A glutamine set between two leucines on a helix marks this site, a polar side chain in greasy company. The target is the HTH-type transcriptional regulator MT1864/Rv1816-like C-terminal domain-containing protein from Paenibacillus, and the binder is a nanobody.

Target: MSVEQLGQALTVAAAGRVGSEAIQDIATAYIDFVRQHPGLYEASFHAPNRDEPQLAAASTVALQLLLDSLQPYRLSEAAALHAVRGLRSLCHGFASIGAQGGFAMNFEPSESLHFTISSFLDGLKQRSKDS

Starting nanobody: QVKLEESGGGLVQAGGSLRLSCAASGSTYGILYMGWFRQAPGKEREFVADINIVEGLKYYADSVKGRFTIYRDNYKNTVYLQMNSLKPEDTAVYYCNARRPIGGENYWGQGTQVTVSS

Modelled complex:
Amino acid sequence: MSVEQLGQALTVAAAGRVGSEAIQDIATAYIDFVRQHPGLYEASFHAPNRDEPQLAAASTVALQLLLDSLQPYRLSEAAALHAVRGLRSLCHGFASIGAQGGFAMNFEPSESLHFTISSFLDGLKQRSKDS
Amino acid sequence: QVKLEESGGGLVQAGGSLRLSCAASGSTYGILYMGWFRQAPGKEREFVADINIVEGLKYYADSVKGRFTIYRDNYKNTVYLQMNSLKPEDTAVYYCNARRPIGGENYWGQGTQVTVSS
């Protein structure tokens, strides 16, 4: 499994859409990929690595898809960058906890992720209206 | 449409310094990398440096590591290339580049000449 396949899986999950459902599907695809390839996850963003530029490029694809999917929220460029960092951190947190055996919780991680992302996106809607 | 406007090129003696600037305007939403390429006469355009604007990660060609520094002004869509310890082999037209990796979209400036005399 190559890092390029992660980028392709996320791109397929977005399906050329933008907005809340694209973001949720991208996040779900990321978590599913990490569950099936836990060794790749551990290698991917632990530290910057100039010897693995393909790995950096694949994570950049994820950031790009999230940034594009936020376009309907009409955020300023700075706010959109903050939002992408937030969404990436949420996905990373869920993936990291899951990879370390955190699935001992009584509910599917996808349920919590969906709730958290929905709450975050609702907050973004409010910020764009206040701008 | 994305417009890239370079400035800061010129003639400098070996060992000297220049700072290039590139201001991006227009439909900049979704651009993820900004950076610099260069092309010397008779050579192919080569990568110099870029910065990921979301994470701030910087990448440099081996030939410029330790001498060149790329950075971005967080309040402007402007990226800078500080070029120190310039050598005659750094002589080239330097092009600003902005990229959306998905879709393969690349935007280029018109280039700015850097000439390093011995």

Every structure and every effect on binding here is computed, not measured. Numbering is sequential along each chain, and mutations always belong to the binder, whose binding loops are CDR1 to CDR3. The starting nanobody, our first lead, has no reliable pose on the target.

## Design 1

Problem: Do P101L and I102T in CDR3 make the binder stick better?

Solution: No, predicted binding worsens. Leucine frees the backbone from proline's ring and threonine adds polarity, but neither design docks reliably, so contacts cannot explain the result.

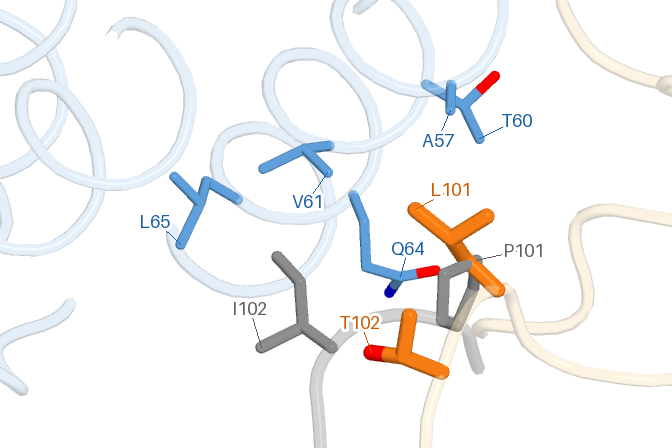
P101L and I102T, with old side chains gray, new ones orange, and target residues including T60, V61 and Q64 blue. Dashes in these pictures mark polar contacts in a single prediction; some don't hold up in repeat predictions, and the text doesn't count them.

## Design 2

Problem: Does P101L paired with I102M outperform the current lead?

Solution: No, it is predicted to underperform. Methionine keeps position 102 hydrophobic, yet the pose remains uncertain, and neither mutation can be blamed alone.

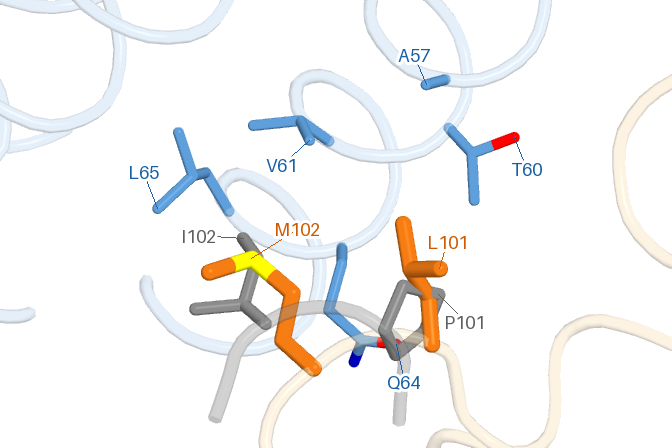
P101L and I102M beside target V61, Q64 and L65.

## Design 3

Problem: Do V54T and L57Y in CDR2 make a weaker binder?

Solution: Yes, weaker by prediction. Both put hydroxyl-bearing side chains in place of hydrocarbon ones, but without a trustworthy pose we cannot say what they meet.

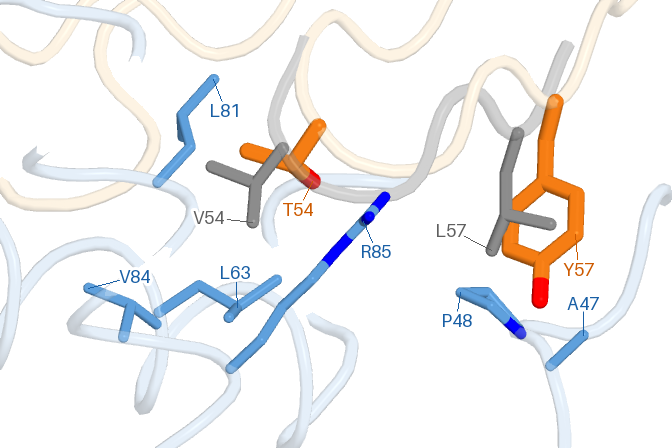
V54T and L57Y with target A47, L63, L81 and R85.

## Design 4

Problem: What follows from L32F in CDR1 with Y59F in CDR2?

Solution: Decline, as computed. One side chain grows and the other sheds its hydroxyl, with no dependable pose to interpret. The starting nanobody remains the current lead.

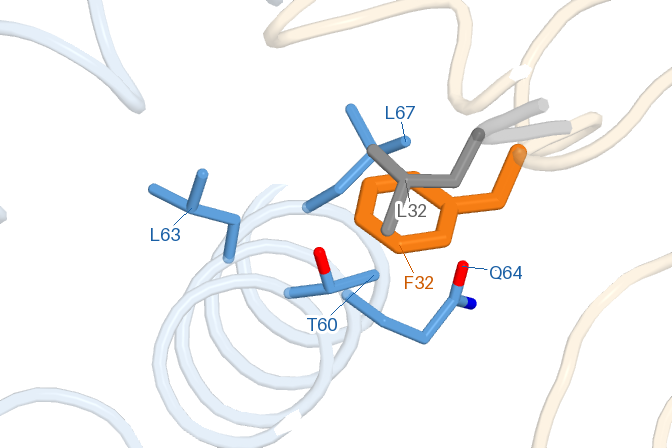
L32F near target T60, L63, Q64 and L67.

## Design 5

Problem: Where does P101V land relative to the current lead?

Solution: Far above it in predicted binding, and it is carried forward. A credible pose appears, with V101 resting against target T60 and V61 and its backbone hydrogen-bonding to target Q64. Valine supplies a compact hydrophobic group and restores the backbone NH that proline lacks, which may help CDR3 settle on the helix. Leucine also restores that NH, so side-chain shape or the accompanying mutations at 102 presumably mattered earlier.

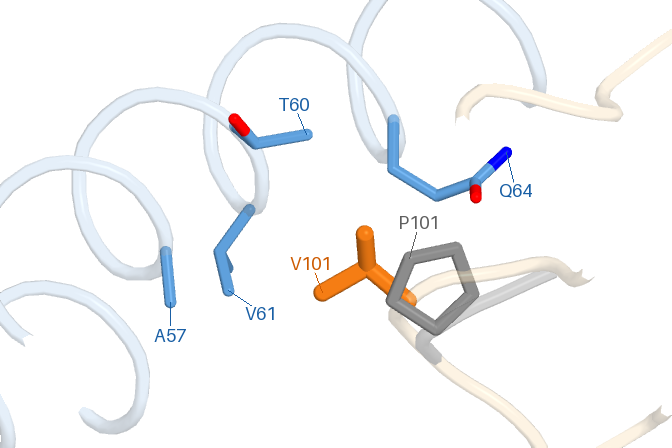
P101V beside target A57, T60, V61 and Q64.

## Design 6

Problem: Could N52E and L57T in CDR2 boost affinity?

Solution: Yes, a boost is predicted, and both are kept. N52 hydrogen-bonds to target T60, whereas E52 only grazes target T60 and L63. Position 57 holds no lasting contact either way. These contacts do not explain the gain.

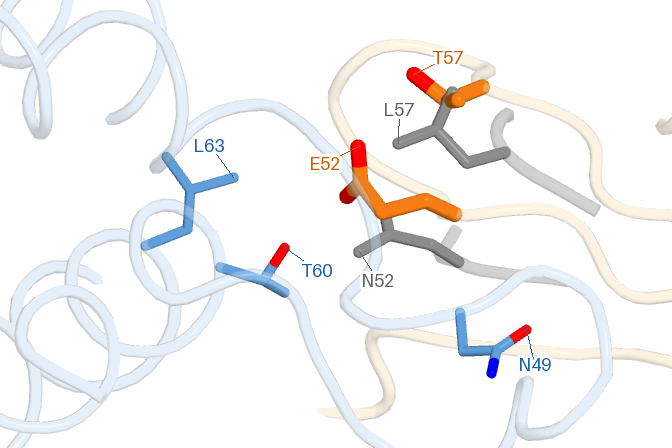
N52E and L57T with target N49, T60 and L63.

## Design 7

Problem: Do D50E in CDR2 and R100N in CDR3 tighten the binder's grip?

Solution: No, modelled binding gets worse. N100 still lies against target Q64, but arginine's salt bridge to target D68 is gone. A backbone hydrogen bond to Q64 also shifts from binder G30 to I102, while position 50 has no stable contact. The lost charge pair is a plausible cause, though not isolated.

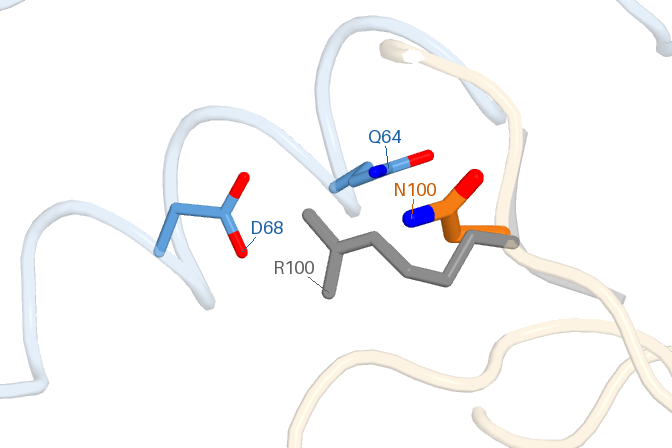
R100N with target Q64 and D68.

## Design 8

Problem: Is it fair to say that Y29V in CDR1 outperforms the current lead?

Solution: No, it is predicted to underperform by a wide margin. Y29 nestles against target L67, Q71 and A80 and hydrogen-bonds to the L67 backbone. V29 meets only target E77, and elsewhere binder Y59 and V101 lose touch with target A47 and V61, respectively. Valine probably lacks the reach to fill this spot, and it has no hydroxyl.

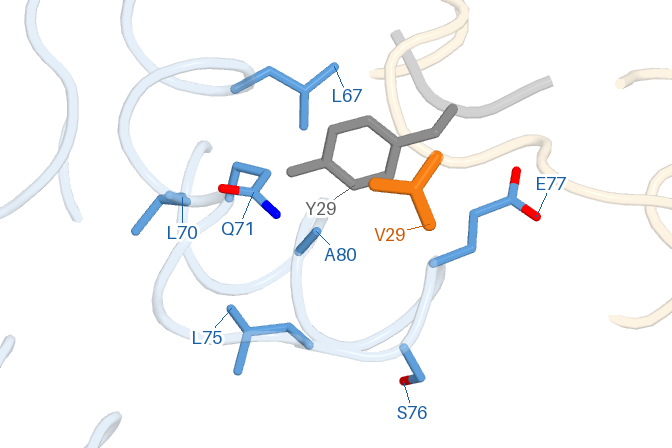
Y29V among target L67, Q71, E77 and A80.

## Design 9

Problem: Do E55Y and K58T in CDR2 weaken the binder?

Solution: No, they are predicted to strengthen it, and both join the current lead. E55 leans on target R88 and forms a salt bridge with it, while Y55 instead covers target L63 and R85. A ring against leucine and arginine's hydrocarbon stem may be worth more than that charge pair. Position 58 makes no persistent contact, though K58T could still contribute.

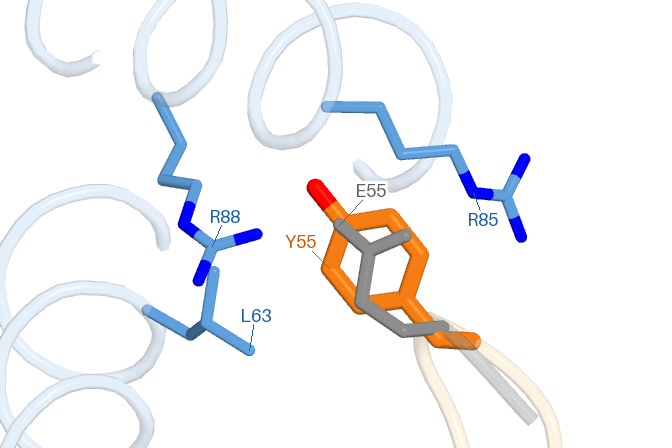
E55Y with target L63, R85 and R88.

## Design 10

Problem: What verdict describes the effect of Y29L with V54M?

Solution: Decline, and a steep one in the prediction. No reliable pose survives. Leucine cannot make Y29's hydrogen bond to target L67. Methionine may also fit poorly where compact V54 touches target L63 and hydrogen-bonds through its backbone to target R85.

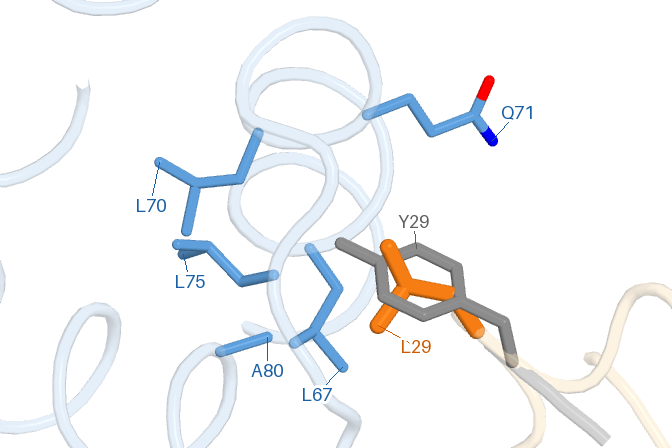
Y29L near target L67, L70, Q71 and A80.

## Design 11

Problem: Where do Y33R in CDR1 and R99Y in CDR3 place the binder?

Solution: Below the current lead in computed binding. Y33 sits against target T60, which R33 only brushes, and R99's faint touch on target Q54 disappears with tyrosine. A flat ring may cover T60 better than a flexible, charged chain, but either mutation could be responsible.

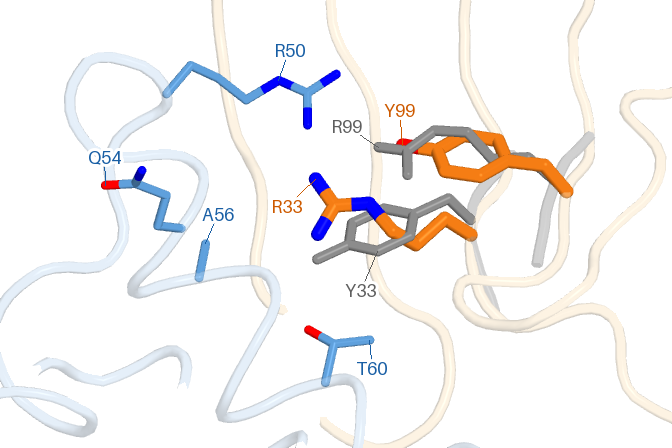
Y33R and R99Y with target R50, Q54, A56 and T60.

## Design 12

Problem: Could V101P, restoring the original proline, raise affinity now?

Solution: No, expected affinity falls sharply. V101 contacts target A56, T60 and V61 and hydrogen-bonds to Q64, whereas proline keeps only T60. Binder Y33 gains a hydrogen bond to T60, but framework F37 and F47 lose their packing against target Q54 and P53. This supports the idea that position 101 helps seat the wider interface.

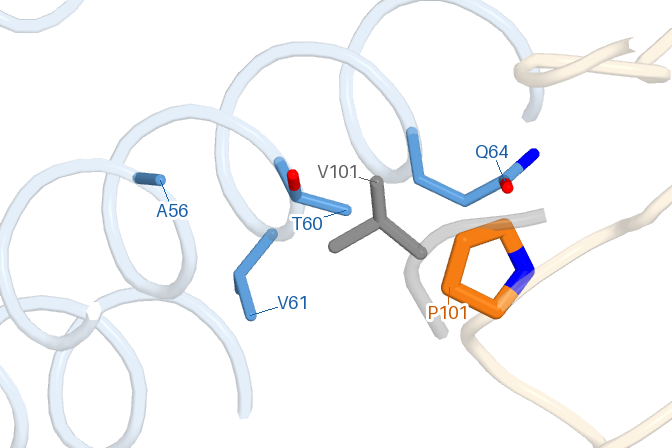
V101P beside target A56, T60, V61 and Q64.

## Design 13

Problem: Does Y55N help the binder hold on?

Solution: No, predicted binding suffers. Tyrosine's packing against target L63 and R85 gives way to glancing contact with L63 and R88. Binder V54 and Y59 pick up target L81 and R50, but binder F37, F47 and V101 lose packing. Small, polar asparagine seems a poor substitute for the ring's broad surface.

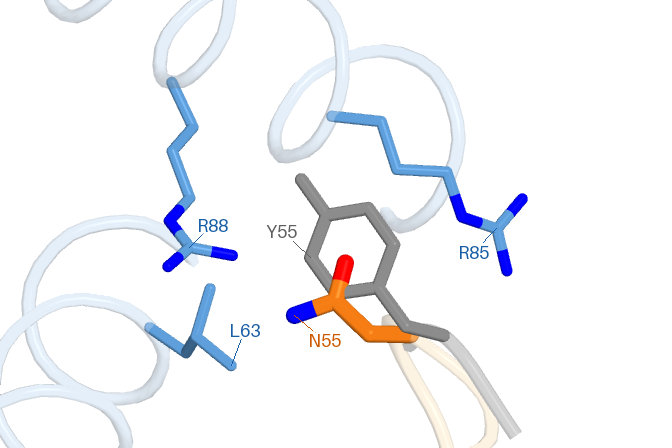
Y55N with target L63, R85 and R88.

## Design 14

Problem: Does G30H in CDR1, together with V54Y, beat the current lead?

Solution: No, it is predicted to fall far short, and its pose becomes uncertain. G30 and V54 make backbone hydrogen bonds to target Q64 and R85, respectively. Such bonds need a close approach, which bulky rings at either position could obstruct.

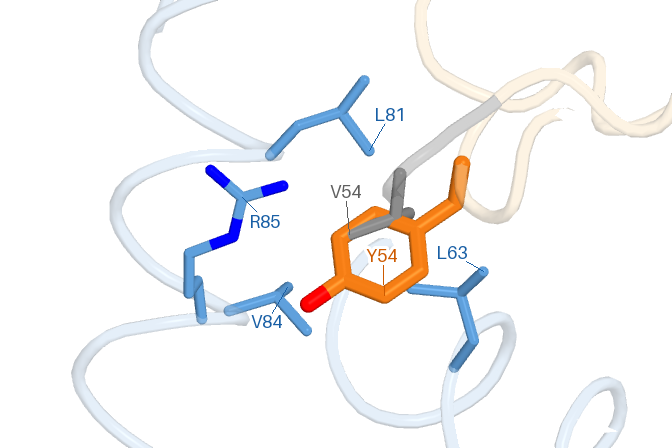
V54Y near target L63, L81, V84 and R85.

## Design 15

Problem: Does R99S make the binder weaker?

Solution: Yes, as modelled. Serine gives up arginine's marginal contact with target Q54, and binder F37 also comes away from Q54. So light a touch explains little, although R99 may help position its neighbours.

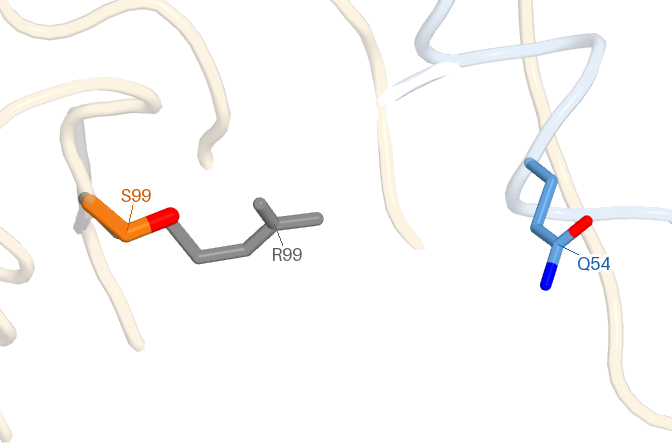
R99S with target Q54.

## Design 16

Problem: What do Y29F and Y33W bring?

Solution: Decline in predicted binding. F29 keeps the packing against target L67, Q71 and A80 and adds L70, but loses the hydrogen bond to L67. W33 stays against target T60 and gains a hydrogen bond to it. Binder V54 and V101 add packing, F37 and F47 lose some, and T28 loses its hydrogen bond to target E77. Y29's hydroxyl may matter, but this pair cannot prove it.

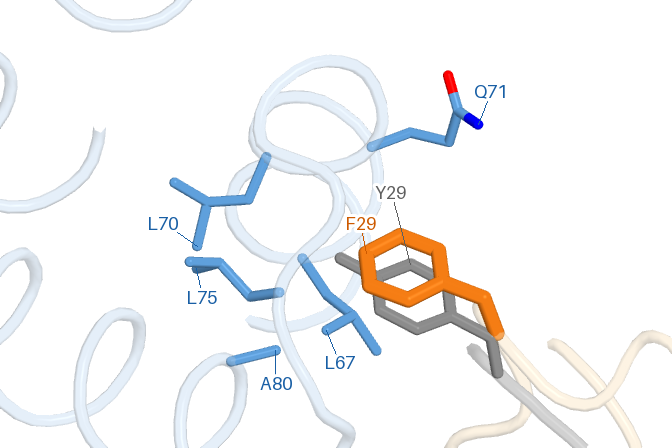
Y29F among target L67, L70, Q71 and A80.

## Design 17

Problem: Where does Y29T with V54Y stand against the current lead?

Solution: Far below it by prediction, with no credible pose. Threonine has a hydroxyl but probably cannot reach target L67 as Y29 does, and tyrosine at 54 may crowd target L63 and R85. Their shares cannot be separated.

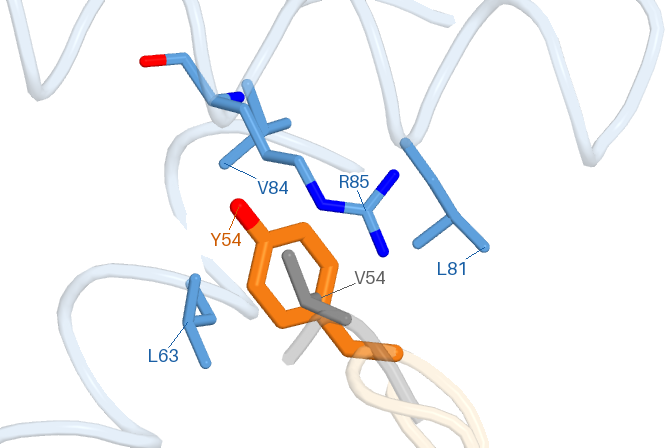
V54Y beside target L63, L81, V84 and R85.

## What the target asks of a binder

The best overall is Design 9, carrying N52E, E55Y, L57T, K58T and P101V. It is predicted to bind far better than the start, with moderate confidence in its interface.

Final nanobody: QVKLEESGGGLVQAGGSLRLSCAASGSTYGILYMGWFRQAPGKEREFVADIEIVYGTTYYADSVKGRFTIYRDNYKNTVYLQMNSLKPEDTAVYYCNARRVIGGENYWGQGTQVTVSS

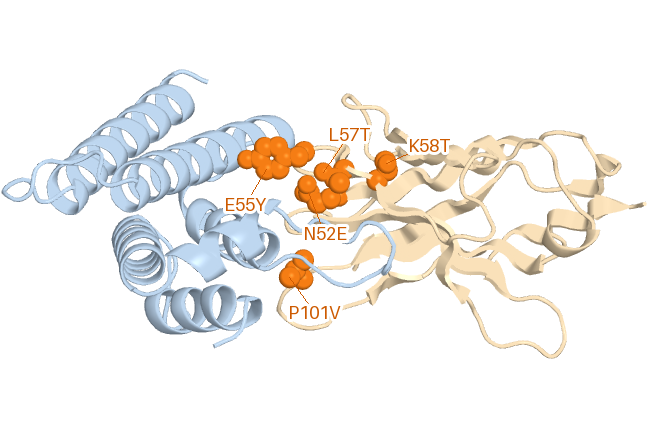
The final complex, with the target pale blue, the binder pale orange and the mutated side chains as orange spheres.

The predictions favor a binder that surrounds target Q64, with backbone hydrogen bonds from G30 and V101 and hydrophobic packing from L32 and I102. The clearest preferences are compact valine at 101 and tyrosine at 29, whose ring and hydroxyl both appear useful near target L67. An aromatic residue at 55 suits target L63 and R85, and arginine is preferred to serine at 99.

Paired mutations suggest, less firmly, keeping glycine at 30, tyrosine at 33, valine at 54 and a positive charge at 100 facing target D68. The predictions argue against proline at 101, shorter side chains at 29 or 55, and probably added bulk at 30 or 54, where the binder's backbone comes close to the target.